Q: What surface of the target does the binder cover?

A: The target is a DUF3906 domain-containing protein, and the modelled site spans strands, nearby loops and part of a helix. The binder is an antibody Fv.

Q: Here is the target: MYLYRMEVTIEGDRIPVIVAAENDQAAFSLVDVELEKYFLKPPEVDDATLYEKKRIHRGGGFVLPPKETG

And here is the starting design: VH: EVQLVQSGAEVKKPGASVKVSCKASGYTFSYADIHWVRQAPGQGLEWIGGINPYTGKAYYRRKFQGRVTMTADTSTSTVYMELSSLRSEDTAVYYCARAPVYDLKPIRGLGYWGQGTLVTVSS VL: DVQVTQSPSSLSASVGDRVTITCRSSQSLLSSDGYNQLSWYLHKPGKAPQLLIYDASNRLSGVPDRFSGSGSGTDFTLTISSLQPEDFATYYCLQTLTRPRTFGQGTKVEIK

The predicted pose of the binder on its target:
Amino acid sequence: MYLYRMEVTIEGDRIPVIVAAENDQAAFSLVDVELEKYFLKPPEVDDATLYEKKRIHRGGGFVLPPKETG
Amino acid sequence: EVQLVQSGAEVKKPGASVKVSCKASGYTFSYADIHWVRQAPGQGLEWIGGINPYTGKAYYRRKFQGRVTMTADTSTSTVYMELSSLRSEDTAVYYCARAPVYDLKPIRGLGYWGQGTLVTVSS
Amino acid sequence: DVQVTQSPSSLSASVGDRVTITCRSSQSLLSSDGYNQLSWYLHKPGKAPQLLIYDASNRLSGVPDRFSGSGSGTDFTLTISSLQPEDFATYYCLQTLTRPRTFGQGTKVEIK
């Protein structure tokens, strides 16, 4: 089991997504599932990126950096 | 370091199909979508579409809808773009490209590019 | 579709000159999370395009600091503060706010 830090682009907005999955393919499929739960309509994802993953045994997490101004 | 290596130049007749490959090497193929861009002689750059190589979800510019198919083979870290019903105006250099992933920073630009594949369509 | 128009279409300059290229979008490229969805590329014949600037103003690591990007909304500028021999190329802006992704028509920078 891995914790995944991912990001999708929807109409130029960069939306971080965190999923727990057994492998990379399952993680990308879960991103779609979680986006459907969050949005009223299924969004058009313009790009999906995997930034990092870590194996979880006793716990784990990611620090999400704040938005850059610019 | 990610490198994108494309298949060699192709010469085709009108009405035929062409399939261009884009093989990723280096860190991983799976971190970002692969986009395809072309340049016809004397013209600018034109975005064709993109694909998520893990899910196989592809999306195409409307003018190519029905003639273009993008696929991925994760076992070989390779993405393919097939363009059918070729016309002389499809003569172009075709590039695959993707966003870089550096130090957990989001970069929203096409920083990694293949070397280009010349497709010539002549009667 | 979002249209992006570059100006000028071409220019002639000497080594050491300051060069300014503009990109104008038919609609704002500022996404709701506060980033301008515009990038700048350099393209030489026989070579792949090269990313210079993303999010309108962020220079990609390894790109010389003579390249800078500015602007917001609909009007964007690429500036080369002191043109070098390797900078003679065609430059493109790309909008990524909406599908389809659209390039400007290009600006050819030629040696005088």
């Amino acid at each position: 089991m891995y914790l995944y830090r991912m990001e999708v682009t929807i109409e130029g907005d960069r939306i971080p997504v965190i999923v727990a999955a057994e492998n990379d393919q399952a993680a990308f499929s879960l991103v779609d599932v979680e986006l459907e739960k969050y949005f009223l309509k299924p969004p058009e994802v313009d790009d999906a990126t995997l930034y990092e993953k870590k194996r979880i045994h006793r716990g784990g997490g990611f620090v999400l950096p704040p938005k850059e101004t610019g | 370091e990610v490198q994108l290596v494309q298949s060699g130049a192709e010469v085709k007749k009108p009405g035929a199909s062409v399939k261009v490959s884009c093989k990723a090497s280096g860190y991983t193929f799976s971190y970002a979508d692969i986009h395809w861009v072309r340049q016809a002689p004397g013209q600018g750059l034109e975005w064709i579409g993109g694909i998520n190589p893990y899910t196989g979800k592809a999306y195409y510019r409307r003018k190519f809808q029905g003639r273009v198919t993008m696929t991925a083979d994760t076992s070989t870290s390779t993405v393919y773009m097939e363009l059918s019903s070729l016309r002389s105006e499809d003569t172009a250099v075709y590039y695959c490209a993707r966003a870089p992933v550096y130090d957990l920073k989001p970069i929203r630009g096409l920083g990694y590019w293949g070397q280009g594949t010349l497709v010539t369509v002549s009667s | 579709d979002v249209q992006v128009t570059q100006s000028p279409s071409s220019l002639s300059a000497s080594v050491g000159d300051r060069v300014t290229i503009t990109c104008r979008s038919s609609q704002s490229l500022l996404s709701s999370d506060g980033y301008n969805q515009l990038s700048w590329y350099l393209h030489k014949p026989g070579k792949a395009p090269q990313l210079l600037i993303y999010d309108a103003s962020n220079r990609l690591s390894g790109v010389p600091d003579r390249f800078s990007g500015s602007g917001s909304g609909t009007d964007f500028t690429l500036t080369i503060s002191s043109l070098q021999p390797e900078d003679f190329a065609t430059y493109y802006c790309l909008q990524t706010l909406t599908r389809p992704r659209t390039f400007g028509q290009g600006t050819k920078v030629e040696i005088k």

How should I read the results?

A: Every structure and every verdict on binding is a prediction from a modelled interface, not a measurement. Numbering runs sequentially along each chain, without an antibody scheme.

Q: What does the first trial, heavy-chain A32Y with light-chain R99Y, do?

A: Predicted binding is weaker than for the start. Neither design can be placed reliably on the target, so contacts cannot explain the difference.

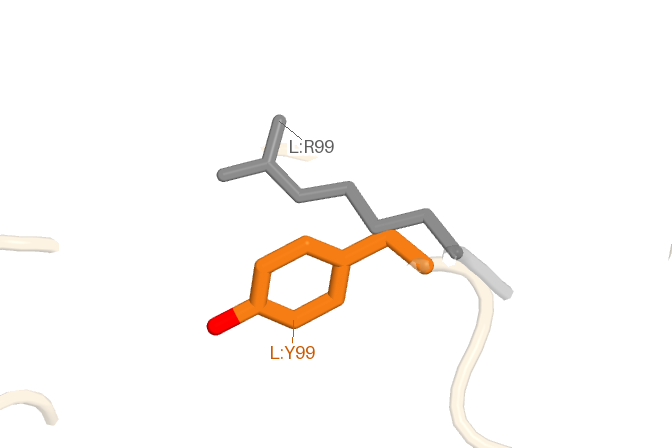
Light-chain R99Y is shown with the old binder overlaid on the new pose, old side chain gray and new orange; target residues, blue in other close-ups, are too distant to appear. Throughout, dashed lines are the polar contacts of just the one model drawn; the description keeps to bonds found in a majority of the models.

Q: And light-chain S32N/Y35N?

A: Predicted binding is reduced. The pose remains uncertain, leaving no structural explanation.

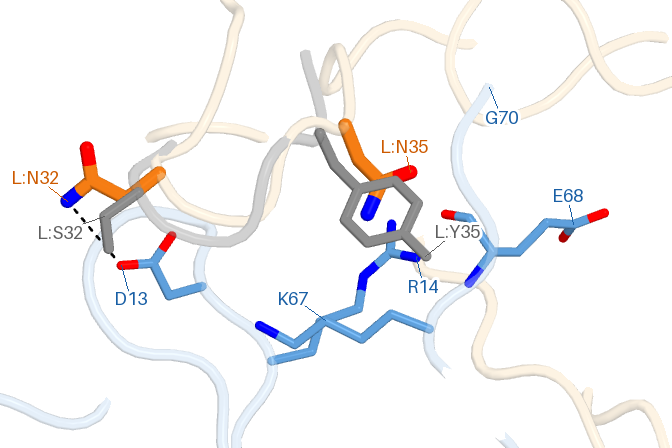
Light-chain S32N/Y35N appears with target D13, R14, K67, E68 and G70.

Q: What about heavy-chain D33N?

A: Predicted binding is essentially unchanged. A pose does emerge, with the asparagine hydrogen-bonding to the backbone of target D46 and resting against target D47, but the substitution is not kept.

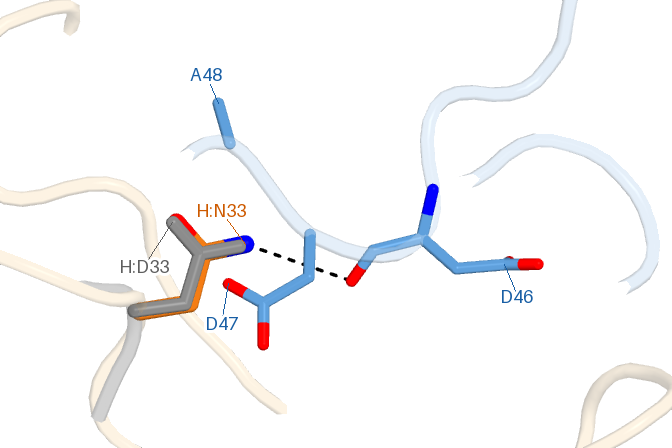
Heavy-chain D33N appears with target D46, D47 and A48.

Q: How does heavy-chain S30T fare?

A: It is predicted to bind more weakly, with no dependable pose to show why an extra methyl group matters. The start remains the best design so far.

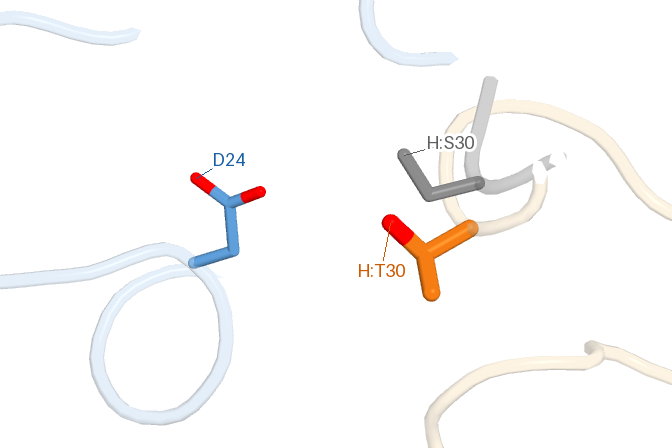
Heavy-chain S30T appears with target D24.

Q: What about heavy-chain Y31H with light-chain Q37L?

A: Predicted binding is improved, and both are carried forward. The binder now has a defined pose. In CDR-H1, heavy-chain H31 lies against target F28 and A48 and hydrogen-bonds to the latter's backbone, while its own backbone bonds to target T49. In CDR-L1, light-chain L37 covers target G12, whose lack of a side chain may allow a close fit. Neither substitution can be credited alone.

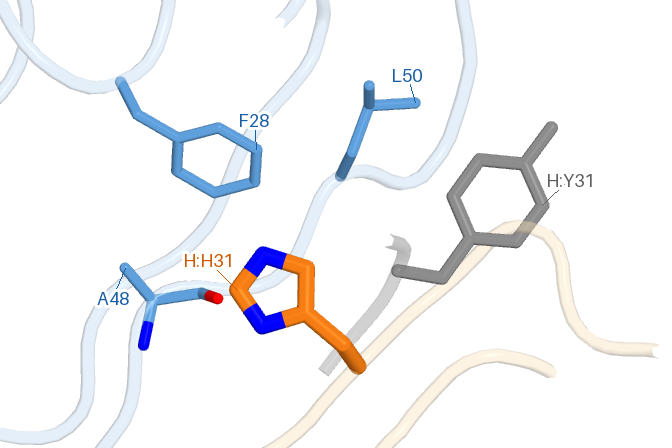
Heavy-chain Y31H appears with target F28, A48 and L50.

Q: And heavy-chain F29V/R108T?

A: Predicted binding is much weaker, and the pose becomes uncertain. Beforehand, heavy-chain F29 grazes target L50, while heavy-chain R108 in CDR-H3 hydrogen-bonds to the backbone of target G12, close to the positive target R14. Removing that charge conflict is apparently not enough when both side chains shrink.

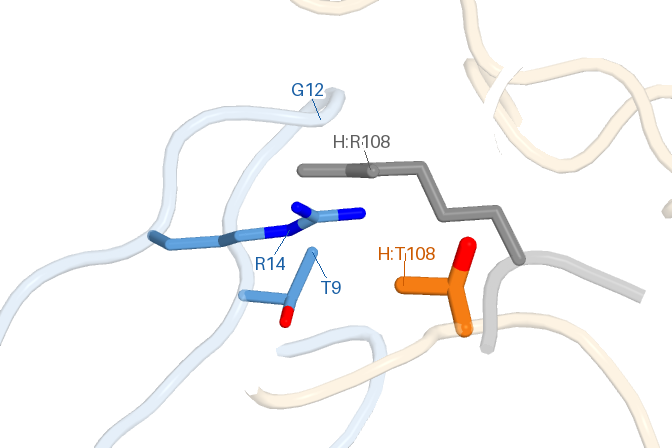
Heavy-chain R108T appears with target T9, G12 and R14.

Q: What happens with heavy-chain D33S/N52G?

A: Predicted binding is sharply reduced, with no reliable pose. Heavy-chain D33 normally rests against target D46 and bonds through its backbone to target D47, despite their like charges; heavy-chain N52 skims target A48. Smaller residues may lose that fit, and glycine may loosen CDR-H2.

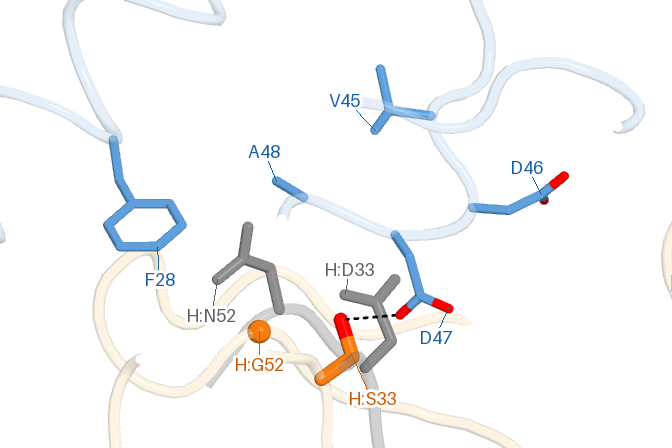
Heavy-chain D33S/N52G appears with target F28 and V45 through A48.

Q: And light-chain R101Y?

A: It is predicted to bind far more weakly, and its placement is unclear. This CDR-L3 arginine only brushes target D46, too little contact to explain the drop, though its attraction to the acidic patch may matter.

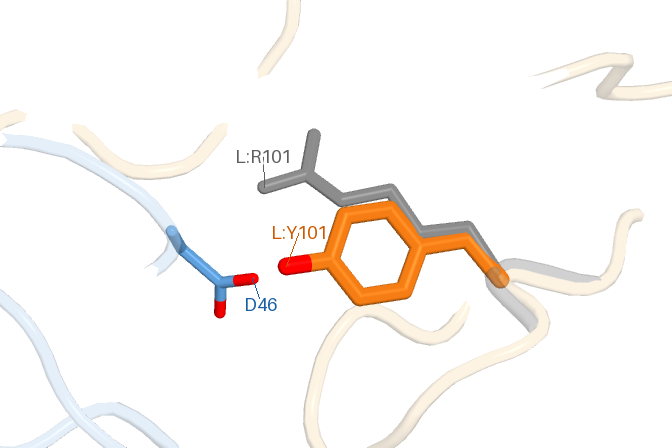
Light-chain R101Y, overlaid on the earlier design's pose, appears with target D46.

Q: What about heavy-chain Y59K with light-chain L97Y?

A: Predicted binding is greatly reduced, and no clear pose survives. Heavy-chain Y59 only grazes target V45 and D46, as light-chain L97 does target E11, so the old contacts explain little.

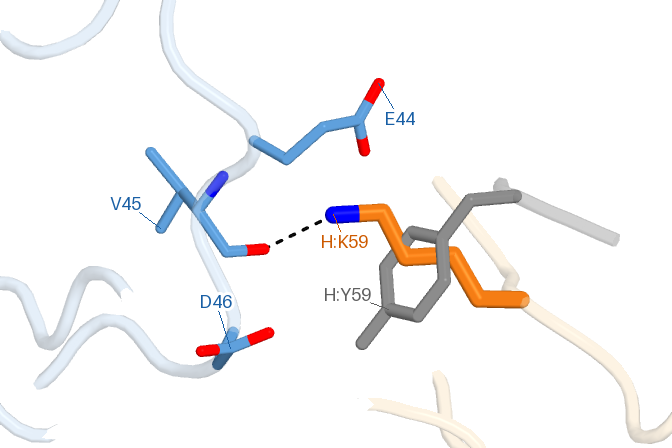
Heavy-chain Y59K appears with target E44, V45 and D46.

Q: And heavy-chain Y54G with light-chain G34F?

A: Predicted binding is far weaker, without a trustworthy pose. Heavy-chain Y54 in CDR-H2 loses the ring that lies against target F28, while light-chain G34, just touching target G70, gains bulk that may not fit. Either could be responsible.

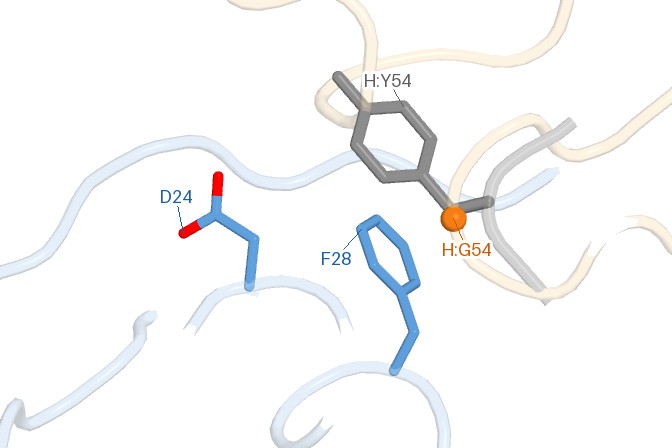
Heavy-chain Y54G appears with target D24 and F28.

Q: What does heavy-chain D33N/R108Y do?

A: Predicted binding is stronger, making this the best design so far. Heavy-chain N33 replaces a like-charge encounter with hydrogen bonds to target D47 and the backbone of target D46. Heavy-chain Y108 gives up the bond to target G12, but bonds to target E7 and lies against target R14 without repelling it. Relieving both charge conflicts plausibly helps. Elsewhere, heavy-chain Y54 gains contact with target D24 and Q25, while heavy-chain L104 and K105 leave target Y51.

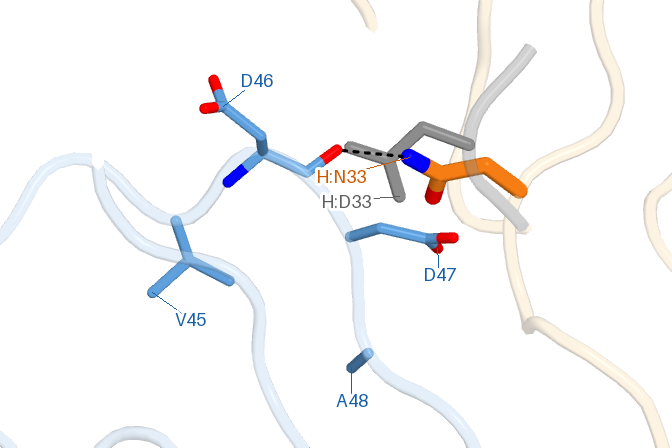
Heavy-chain D33N appears with target V45 through A48.

Q: And heavy-chain A99I?

A: This design is predicted to bind more tightly, and the substitution is kept. Alanine at this CDR-H3 position makes no consistent contact, whereas isoleucine reaches target T49, probably filling a gap. Heavy-chain P106 also gains contact with target E7, and heavy-chain Y108 with target T9.

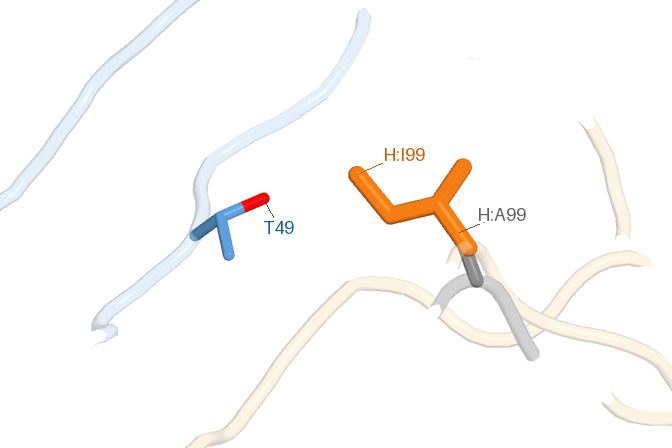
Heavy-chain A99I appears with target T49.

Q: How does light-chain S31K/S32H fare?

A: Predicted binding is about unchanged, so the pair is dropped. The lysine adds a salt bridge to target D13 and a hydrogen bond to the backbone of target E11. However, light-chain positions 32 and 33 lose their backbone bonds to target D13, so gains and losses may cancel.

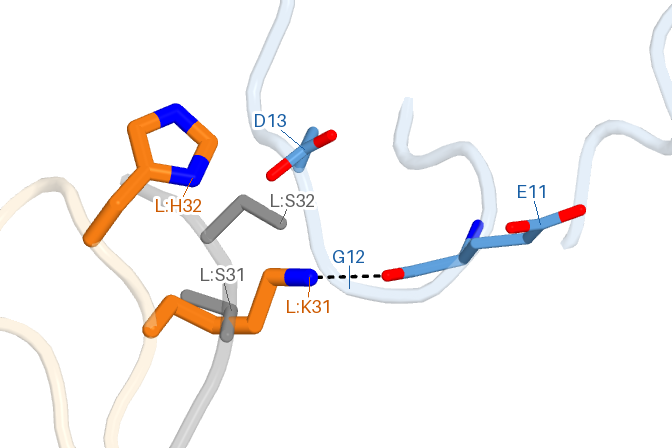
Light-chain S31K/S32H appears with target E11, G12 and D13.

Q: What about heavy-chain Y54M/I99T?

A: Predicted binding is much reduced. Methionine retains tyrosine's contacts with target D24, Q25 and F28, but threonine scarcely reaches target T49, and heavy-chain H31 loses target D24 and F28. Poorer packing at heavy-chain position 99 would fit the alanine result, though this trial cannot separate the substitutions.

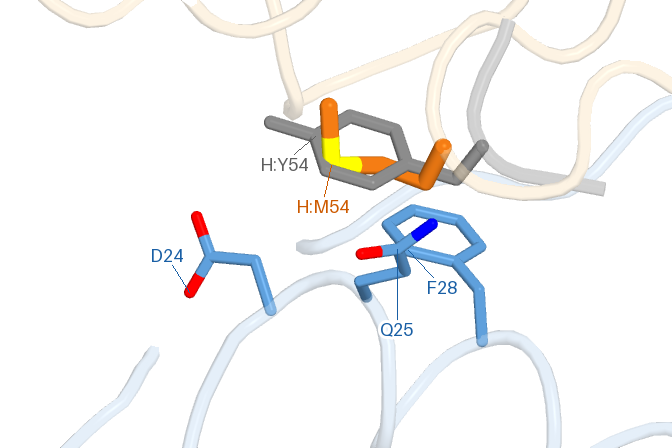
Heavy-chain Y54M appears with target D24, Q25 and F28.

Q: And light-chain Y35R/D55E?

A: Predicted binding is weaker. Both positions face target R14. Arginine keeps tyrosine's contact but brings a like charge, while the longer glutamate in CDR-L2 loses aspartate's salt bridge. Both changes probably suit that target arginine less well.

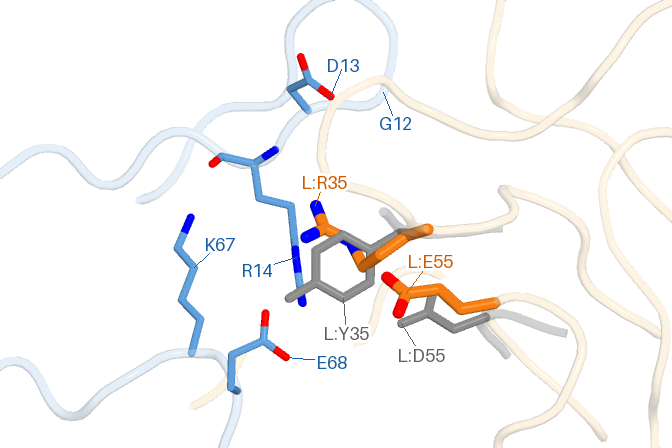
Light-chain Y35R/D55E appears with target G12, D13, R14, K67 and E68.

Q: What happens with heavy-chain Y108R?

A: The reversion is predicted to bind far more weakly. Arginine loses tyrosine's hydrogen bond to target E7 and its packing against target E7 and T9, and again puts a positive charge beside target R14. Heavy-chain F29, H31 and I99 lose contacts too. This single substitution isolates the tyrosine's value in this design.

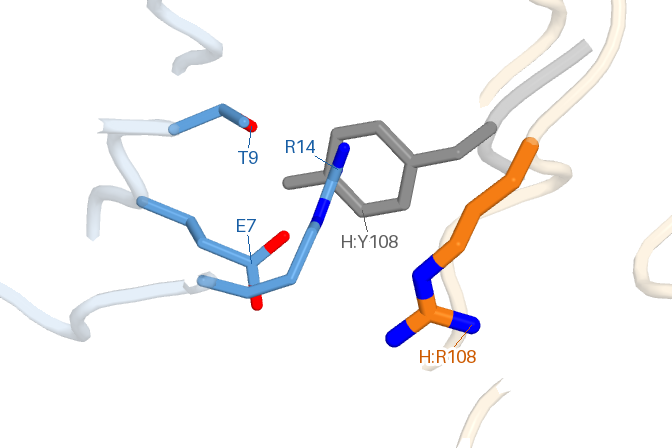
Heavy-chain Y108R appears with target E7, T9 and R14.

Q: And heavy-chain F29R with light-chain L97R?

A: Predicted binding is roughly unchanged, and neither is kept. Heavy-chain position 29 gives up close packing against target Y51 and E52, while light-chain position 97 goes from grazing target E11 to lying against it and bonding to its backbone. Light-chain R101 also loses its salt bridge to target D46. The exchange appears to balance.

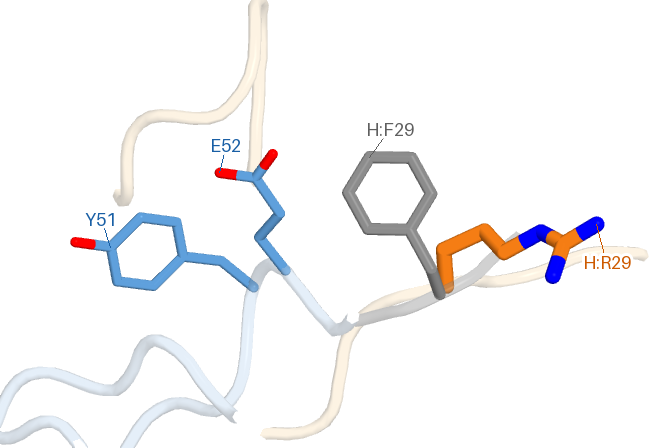
Heavy-chain F29R appears with target Y51 and E52.

Q: What about heavy-chain H31K/A32W?

A: Predicted binding is much weaker, and the pose is no longer dependable. In the best design so far, heavy-chain H31 hydrogen-bonds to target D24, nestles against target F28 and L50, and pairs backbones with the latter. Lysine may not reproduce that fit, and tryptophan may crowd target A48 and T49, which alanine just reaches.

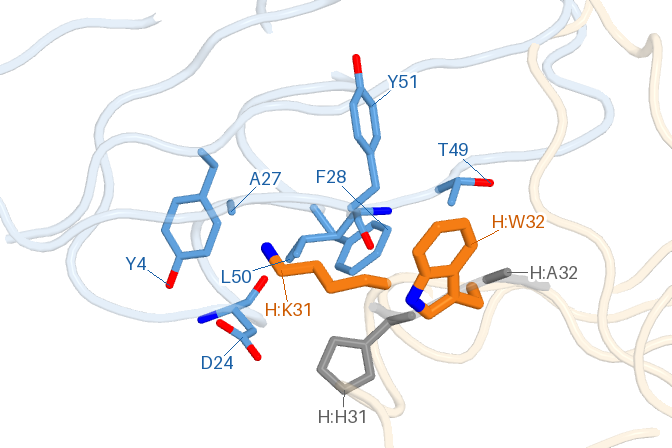
Heavy-chain H31K/A32W, overlaid on the earlier design's pose, appears with target residues including D24, F28, T49 and L50.

Q: Which design is best overall?

A: The one with heavy-chain Y31H/D33N/A99I/R108Y and light-chain Q37L, which is predicted to bind far more tightly than the start. Its sequence is: VH: EVQLVQSGAEVKKPGASVKVSCKASGYTFSHANIHWVRQAPGQGLEWIGGINPYTGKAYYRRKFQGRVTMTADTSTSTVYMELSSLRSEDTAVYYCARIPVYDLKPIYGLGYWGQGTLVTVSS VL: DVQVTQSPSSLSASVGDRVTITCRSSQSLLSSDGYNLLSWYLHKPGKAPQLLIYDASNRLSGVPDRFSGSGSGTDFTLTISSLQPEDFATYYCLQTLTRPRTFGQGTKVEIK

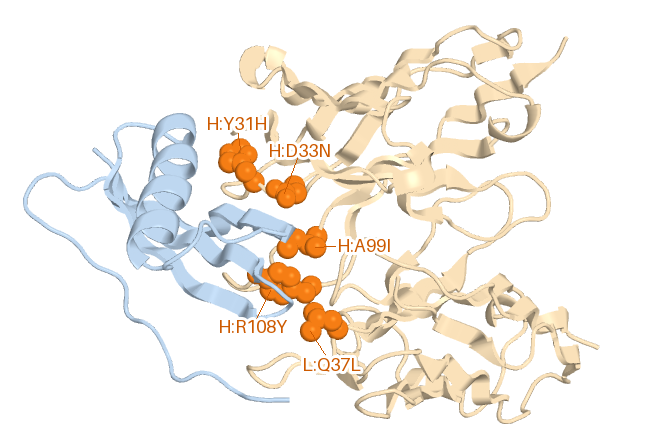
The final complex shows the target in pale blue and the binder in pale orange, with side chains that differ from the start as orange spheres.

Q: What does this target want from a binder?

A: The predictions most clearly favor tyrosine at heavy-chain 108, spanning target E7, T9 and R14, and a nonpolar side chain large enough to reach target T49 at heavy-chain 99. With support from paired substitutions, they also favor histidine at heavy-chain 31 and tyrosine at heavy-chain 54 against the helix around target F28, and leucine at light-chain 37 over target G12.

Local charge appears to matter. Target D46 and D47 are met by light-chain R99 and R101 and by the uncharged heavy-chain N33, although that asparagine alone leaves the start's predicted binding unchanged. Target R14 pairs with light-chain D55.

The predictions argue against positive residues beside target R14 and against trading light-chain R101 for tyrosine. Less certainly, they disfavor shrinking side chains that already fit, or adding bulk at heavy-chain 32 or light-chain 34.